The target is a flavin reductase like domain-containing protein from Methanobacterium.

Target sequence: MKRSRYATPIFIIGTHDEEGNPNAINAILREMSCSDPQHISISIKETTSTHKNILYNEAFTVNIPSQTYIDEIDDLKIECGKHEDKFTSSGLTPVKSELVDAPYVMEFPLALECKLVNATEMGLCTSFTGEILDAKWIESSC

Starting minibinder: SDYKELLKKALQAFEKIKQGGSPKSKSFAAAYFLIFEFLIVRVAKEHGLDVEKIIEDLKNAGNPEEYIRVIKEFLKEVDEKEKQ

Predicted complex (target, then binder):
């Protein structure tokens, strides 16, 4: 099934800056590659902290919320445009990945850990392609 | 990591989000299709199942309900193979 027929997929991108500080923004999926190993491409505005972070650390996570958190992750709370730690302002907890230099979100059930393999500048946005190294299910205490 | 267990959990999370009905819920639910494709490929490889066949079946699903049915049938096939 083509994902564009159902809805435009949005997920939360986790990155570290040059000092190791965590950041998170929503992003739109561009394409999942059919290559082996599997890859994902995301589109990130060149003016964002996330853009700089991906280029510097060559890493990012893809995080998907449960229904419980969707209303709390309002675009205003997670949008890049303020430089505060979005994890703290949203009440989310960053966890350092053991595979890539990027955080994943403790409260979200699913995370992909990605290593940057390509960046293509397209005017105001960059298409980042990452190799998916692993996927994690994050269990919260009941 | 137990990719079969992750696929089962991801499916349950998707079904709950799909019931939300809002445009935001649909956009995050659509992101789960990326997760499903990744996990299904890994599970199929681990169990010696035809990866190209399952990917084709997912592409041919005409709606989310058929897509989920394909995943559930795949999981049944994996369970049967593990009993052998």
């Amino acid at each position: 099934m083509k994902r564009s027929r159902y809805a435009t997929p949005i997920f939360i991108i986790g990155t570290h800056d040059e000092e190791g500080n965590p950041n998170a923004i929503n992003a739109i999926l561009r394409e999942m590659s059919c290559s082996d190993p599997q890859h994902i491409s995301i589109s990130i505005k060149e003016t964002t902290s996330t853009h700089k972070n991906i280029l510097y650390n060559e890493a990012f996570t893809v995080n998907i919320p449960s229904q419980t958190y969707i209303d709390e992750i309002d675009d205003l709370k997670i949008e890049c445009g303020k430089h505060e730690d979005k994890f703290t302002s949203s009440g989310l907890t960053p966890v350092k990945s053991e595979l890539v230099d990027a955080p994943y979100v403790m409260e979200f059930p699913l995370a992909l850990e990605c290593k940057l393999v390509n960046a293509t500048e397209m005017g105001l946005c960059t298409s980042f392609t990452g190799e998916i190294l692993d996927a994690k299910w994050i269990e919260s205490s009941c | 990591s137990d990719y079969k267990e992750l696929l089962k959990k991801a499916l349950q999370a998707f079904e709950k989000i799909k019931q939300g009905g809002s445009p935001k819920s649909k956009s995050f639910a659509a992101a789960y299709f990326l997760i499903f494709e990744f996990l299904i490929v890994r599970v199929a490889k681990e169990h010696g199942l035809d990866v190209e066949k399952i990917i084709e079946d997912l592409k041919n699903a005409g709606n989310p309900e058929e897509y989920i049915r394909v995943i559930k049938e795949f999981l049944k096939e994996v369970d049967e193979k593990e009993k052998q």

All structures and binding outcomes here are computer predictions, not measurements.

What does Ala29Leu/Phe38Ile/Tyr67Arg do to the starting binder? Predicted affinity rises, and this becomes the parent sequence on which further mutations are made. On the binder's helix 2, Phe38 lay against target Gln38, Ile132 and Ala135. Isoleucine keeps Ile132, reaches Met32 and makes a backbone hydrogen bond to target Gln38. Neither Leu29 nor Arg67 of the binder holds a steady contact, so a better fit at 38 is a plausible cause, though the mutations are not tested separately.

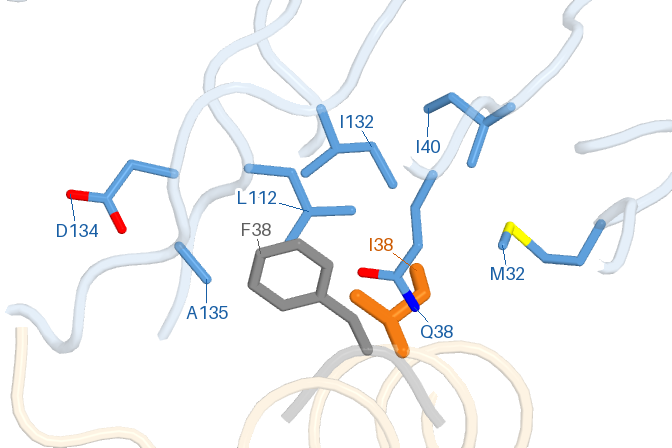
Phe38Ile near target Met32, Gln38 and Ile132, with the old side chain gray, the new one orange and target residues blue. These views use one predicted model apiece and draw its polar contacts as dashes; only those that persist from model to model count as bonds in the text.

How does Lys9Gln/Ala30Glu fare? Predicted affinity is about the same, and the parent sequence stays. On helix 1, the glutamine still rests on target Trp137 but gives up lysine's salt bridge to Glu139. The new glutamate adds contact with target Arg5 and a hydrogen bond to the backbone of Tyr6. Gain and loss may simply cancel.

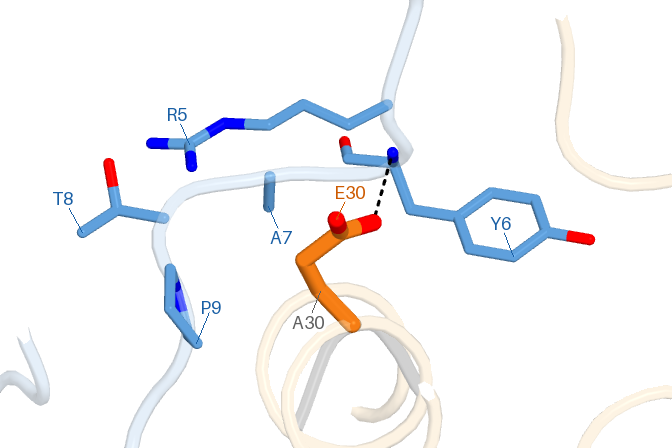
Ala30Glu beside the target loop from Arg5 to Pro9.

What about Ala31Met/Ile35Tyr/Val41Ile, all on helix 2? This variant is predicted to bind worse and is dropped. The methionine spreads onto target Ile10, Ile64 and Pro65, the tyrosine trades target Phe11 for a hydrogen bond to the Val62 backbone, and the isoleucine only grazes target Gln38. Meanwhile, binder residues 17, 24 and 27 lose contacts, suggesting that extra bulk in the middle disturbs the fit farther along.

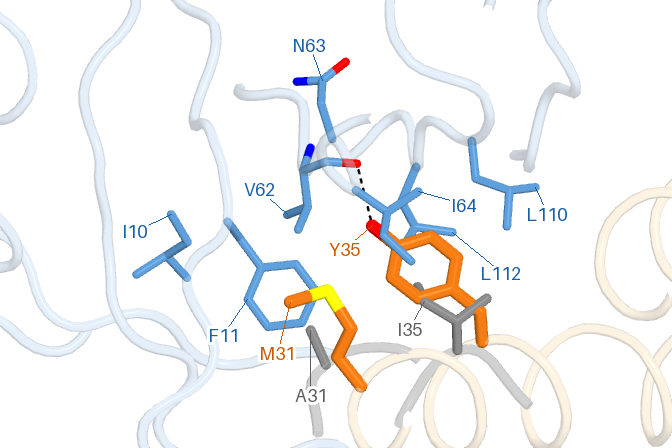
Ile35Tyr and Ala31Met among target Phe11, Val62, Ile64 and Leu112.

Does Ile17Ala/Ser27Arg change the picture? The calculation sees little difference, so neither mutation is kept. Like the serine before it, the arginine touches target Ile10 and hydrogen-bonds to the backbone of Thr8. The alanine gives up most of isoleucine's packing against target Gln67 and Ile70, which hints that this helix 1 contact is dispensable.

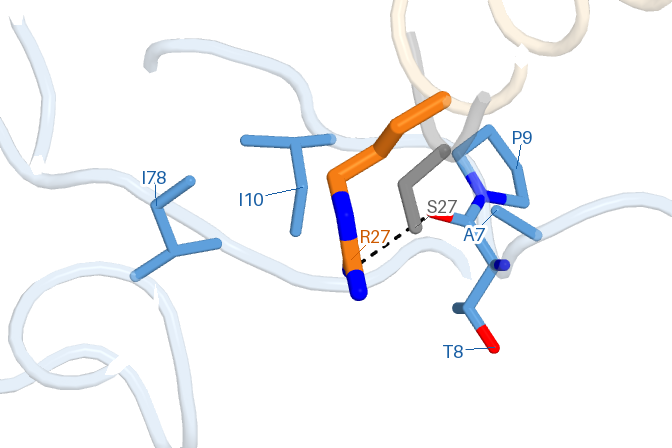
Ser27Arg next to target Thr8, Ile10 and Ile78.

And if the pairing is Ser27Arg/Ala31Ser? Predicted affinity increases, and both mutations join the parent sequence. Binder Ser31 hydrogen-bonds to the backbone of target Ile10 while nestling against Phe11 and Ile64. Serine can satisfy a backbone polar group while taking up little more room than alanine. The arginine sits near the like-charged target Lys77 and brought no gain in the previous step, so the serine seems the likelier contributor.

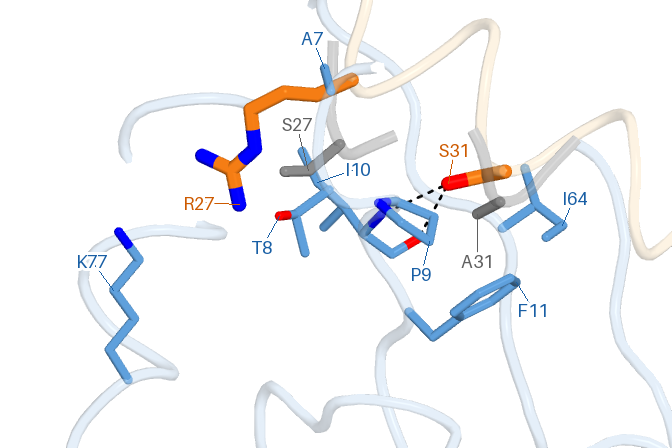
Ser27Arg and Ala31Ser with target Ile10, Phe11, Ile64 and Lys77.

Where does Arg27Leu/Ile38Thr/Arg67Gln lead? Predicted affinity falls sharply, and the step is discarded. Removing the arginines ends close approaches to the positive target residues Lys77 and Arg3, which ought to help. However, the threonine loses target Met32 and brings a hydroxyl into a largely greasy site. That may be costly, as may the lost contact between binder Pro64 and target Tyr6.

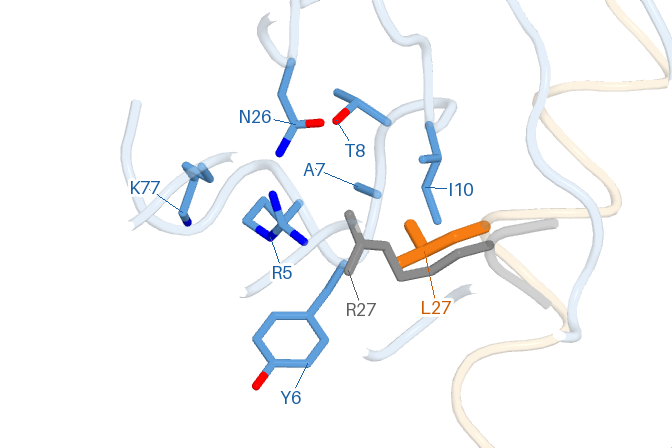
Arg27Leu near target Ala7, Ile10 and Lys77.

What comes of Ala13Tyr/Ser31Leu? The pair is disfavored by the calculation and left behind. On helix 1, the tyrosine gains packing against target Pro109 and Trp137. The leucine touches target Phe11, Ile64 and Pro65, but serine's hydrogen bond to the Ile10 backbone is gone. As with methionine earlier, a larger side chain at 31 may crowd its site.

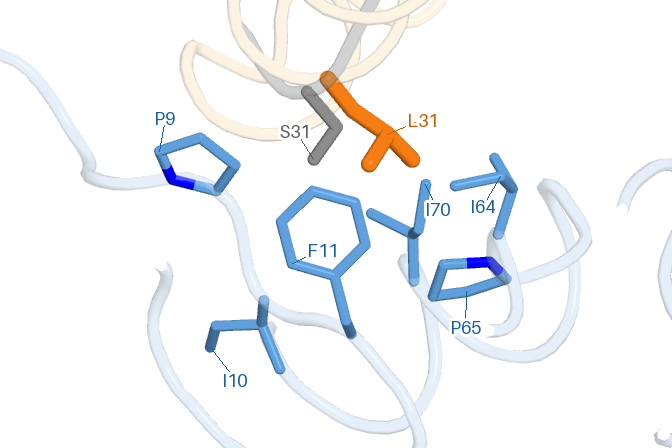
Ser31Leu amid target Ile10, Phe11, Ile64 and Pro65.

How does helix 2 respond to Leu34Gln/Ile38Glu? These mutations are expected to reduce affinity and are not kept. The glutamine loses target Met32, and the glutamate loses target Ile132 and the hydrogen bond to Gln38. The whole binder shifts, pulling its Leu6 off target Trp137. A likely reason is that polar groups must shed water to enter this hydrophobic patch and get little in return.

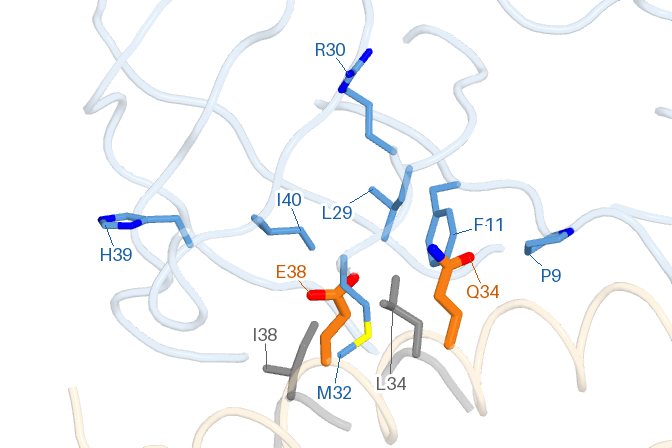
Leu34Gln and Ile38Glu with target Phe11, Leu29 and Met32.

What is the effect of Tyr3His/Ala61Arg? Predicted affinity decreases, so the parent sequence stands. The histidine preserves tyrosine's hydrogen bond to target Asp134, and binder loop position 61 has no lasting contact either way. Binder Ser25 and Phe28 do let go of target Gln67, but the contacts at the mutated sites do not explain the result.

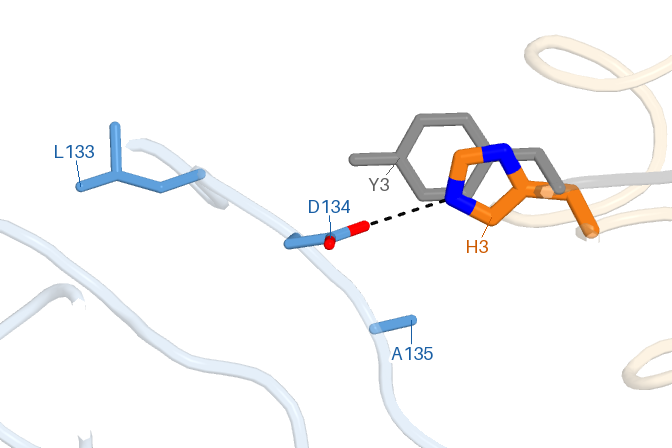
Tyr3His beside target Leu133, Asp134 and Ala135.

How about Leu34Val/Gly62Glu? This design is predicted to bind better and becomes the parent sequence. The shorter valine keeps the site hydrophobic, holding target Phe11 and Leu29 while exchanging Met32 for Pro9. The glutamate, in a loop, merely brushes target Arg5. Elsewhere, binder Ser22 gains a hydrogen bond to target Asp71, and binder Lys24 bonds to the backbone of target Ile70 and Ile73. The benefit may come from helix 2 settling a little differently.

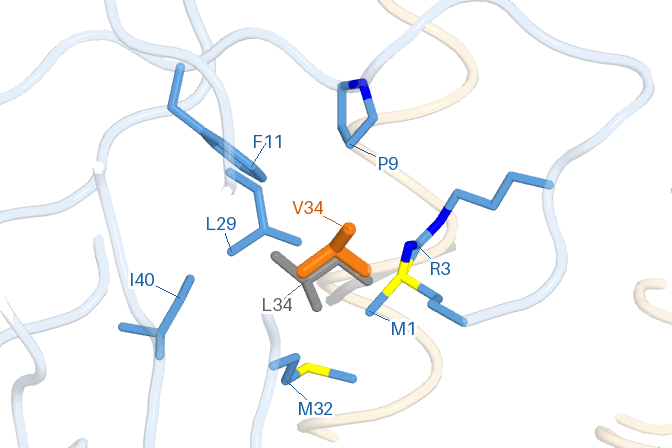
Leu34Val among target Pro9, Phe11, Leu29 and Met32.

What happens with Ile35Ala/Val51Ser/Pro64Ala? Predicted affinity falls, and the mutations are set aside. Binder Ile35 spanned a hydrophobic cluster of target Phe11, Ile64, Leu110 and Leu112, of which alanine reaches only Leu110. On helix 4, replacing the proline removes contact with target Tyr6. Lost packing is the simplest reading, although binder position 51, which makes no steady target contact, could matter through the fold.

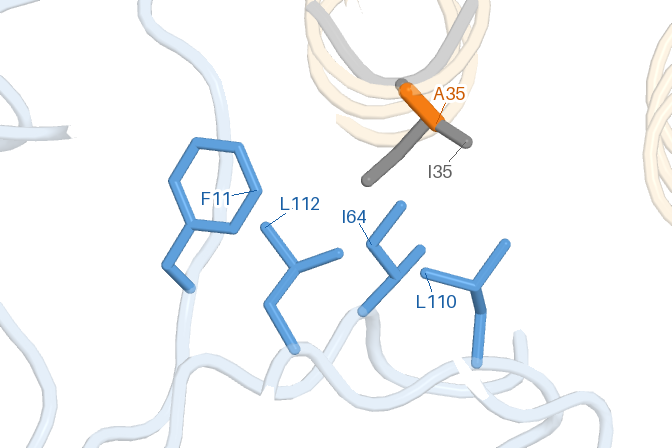
Ile35Ala facing target Phe11, Ile64, Leu110 and Leu112.

How is Arg27Ile/Ser31Arg/Pro64Tyr received? It is strongly disfavored by the calculation and goes no further. The binder loses the salt bridge that Arg27 now makes with target Glu79, as well as the proline's contact with target Tyr6. Binder Arg31 retains the hydrogen bond to target Ile10, but lays a long, charged side chain against Pro9, Phe11, Pro65 and Ile70, probably a poor match for such nonpolar neighbors.

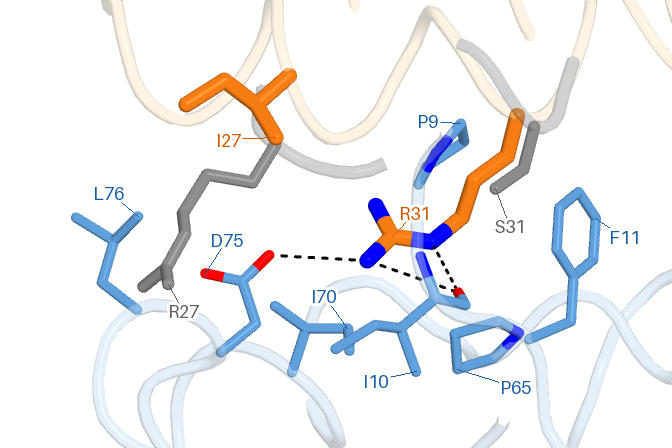
Ser31Arg and Arg27Ile near target Ile10, Phe11, Pro65 and Ile70.

Does Phe28Gln/Arg67Phe move the prediction? Expected affinity holds about level, and the parent sequence is unchanged. The ring of binder Phe28 lay against target Ile10, Pro65, Ile70 and Ile78. Glutamine keeps Ile70 and adds a hydrogen bond to target Gln67, perhaps making up for the lost packing. The new phenylalanine on helix 4 hardly reaches target Met1.

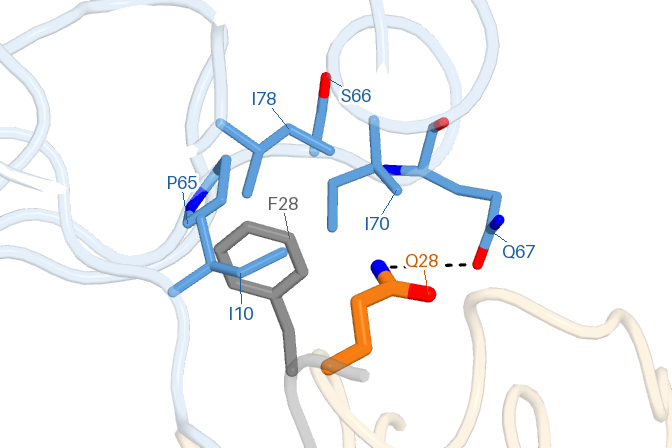
Phe28Gln with target Ile10, Pro65, Gln67 and Ile70.

What do the aromatic side chains of Lys24Phe/Ser31Tyr bring? Predicted affinity decreases steeply, and both are rejected. Binder Lys24 made a salt bridge to target Asp75 and hydrogen bonds to the backbone of Ile70 and Ile73, whereas phenylalanine finds no stable partner. The tyrosine keeps the bond to target Ile10 and touches more of the surrounding surface, yet the binder shifts position. Both lost polar anchoring and crowding at 31 could contribute.

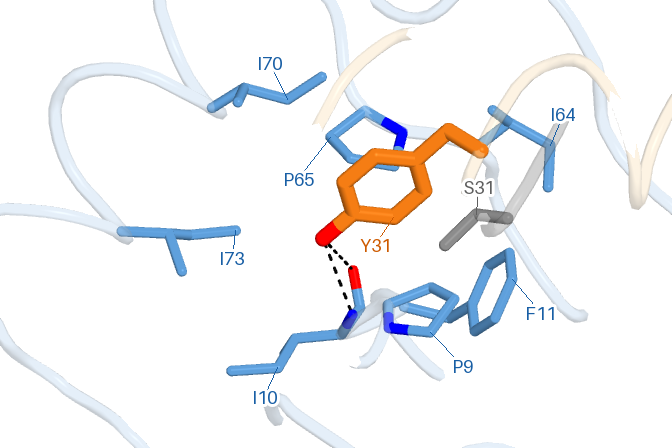
Ser31Tyr amid target Pro9, Ile10, Phe11, Ile64 and Ile70.

What of Ser25Trp/Ile38Phe, which restores the original residue at 38? The variant is predicted to bind worse and is not carried forward. Tryptophan forfeits serine's hydrogen bond to target Asp71 and only skims Gln67, while binder Ser22 and Lys24 lose their links to target Asp71 and Asp75. The phenylalanine gains target Leu112 and Ala135 but leaves Met32. Either mutation could be responsible.

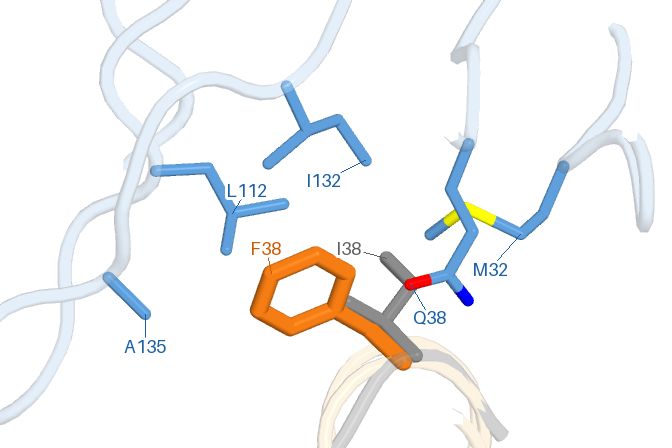
Ile38Phe near target Met32, Leu112, Ile132 and Ala135.

Does Leu6Val/Lys59Glu make a difference? Predicted binding is essentially unchanged, so the parent sequence is retained. The valine holds on to target Trp137 but releases Ala135 and Lys136, and binder Tyr3 picks up the Ala135 contact. Position 59 on helix 3 scarcely meets the target, which may be why reversing its charge appears tolerated.

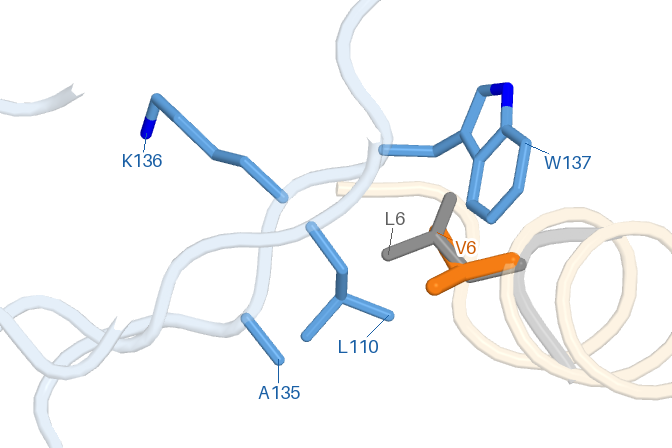
Leu6Val beside target Ala135, Lys136 and Trp137.

What follows from Tyr32Ile/Ile38Val/Pro64Gly? The combination is expected to reduce affinity greatly and is dropped. The valine keeps isoleucine's contacts and adds target Leu112, so the contacts at 38 offer no explanation. Binder position 32, however, loosens its hold on target Ile64, and the glycine loses target Tyr6. Swapping rigid proline for flexible glycine may also unsettle helix 4.

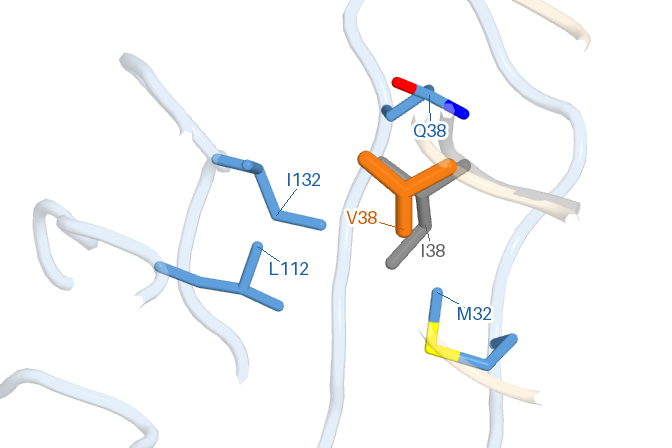
Ile38Val with target Met32, Gln38, Leu112 and Ile132.

The best design overall carries Ser27Arg/Ala29Leu/Ala31Ser/Leu34Val/Phe38Ile/Gly62Glu/Tyr67Arg. It is predicted to bind far better than the starting binder, and its interface is modelled with confidence.

Final sequence: SDYKELLKKALQAFEKIKQGGSPKSKRFLASYFVIFEILIVRVAKEHGLDVEKIIEDLKNAENPEERIRVIKEFLKEVDEKEKQ

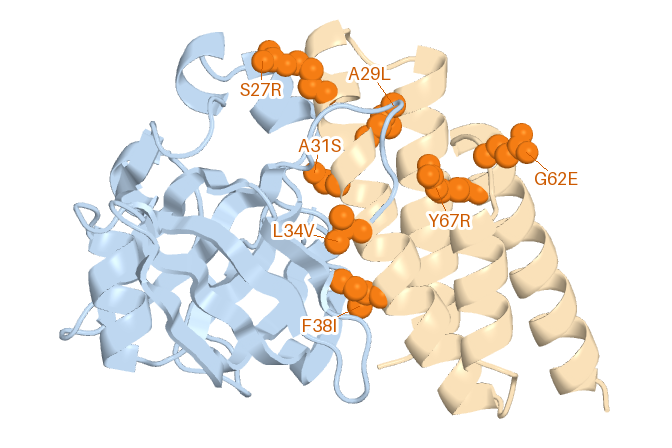
The final complex, with the target pale blue, the binder pale orange and side chains that differ from the start as orange spheres.

So what does this target want? Because mutations always came in groups, the lessons for single positions are inferences. The predictions favor a helix 2 with medium-sized aliphatic side chains: Val34 against target Pro9, Phe11 and Leu29, Ile35 in the cluster around target Ile64 and Leu112, and Ile38 against target Met32 and Ile132. Beside them, position 31 does best as a small serine bonded to the backbone of target Ile10.

Around this core, the calculation favors polar partners for the target's acidic residues: binder Ser22 and Ser25 for Asp71, Lys24 for Asp75, and Arg27 for Glu79. It also favors keeping binder Tyr32 on target Ile64 and binder Pro64 on target Tyr6, while binder positions 6, 9, 17, 28, 30 and 59 look more forgiving.

The predictions argue against bulk at 31, polar side chains at 34 and 38, a much smaller or larger residue at 35, and aromatics at 24 and 25. A side chain that touches more of this target is not necessarily predicted to bind it better.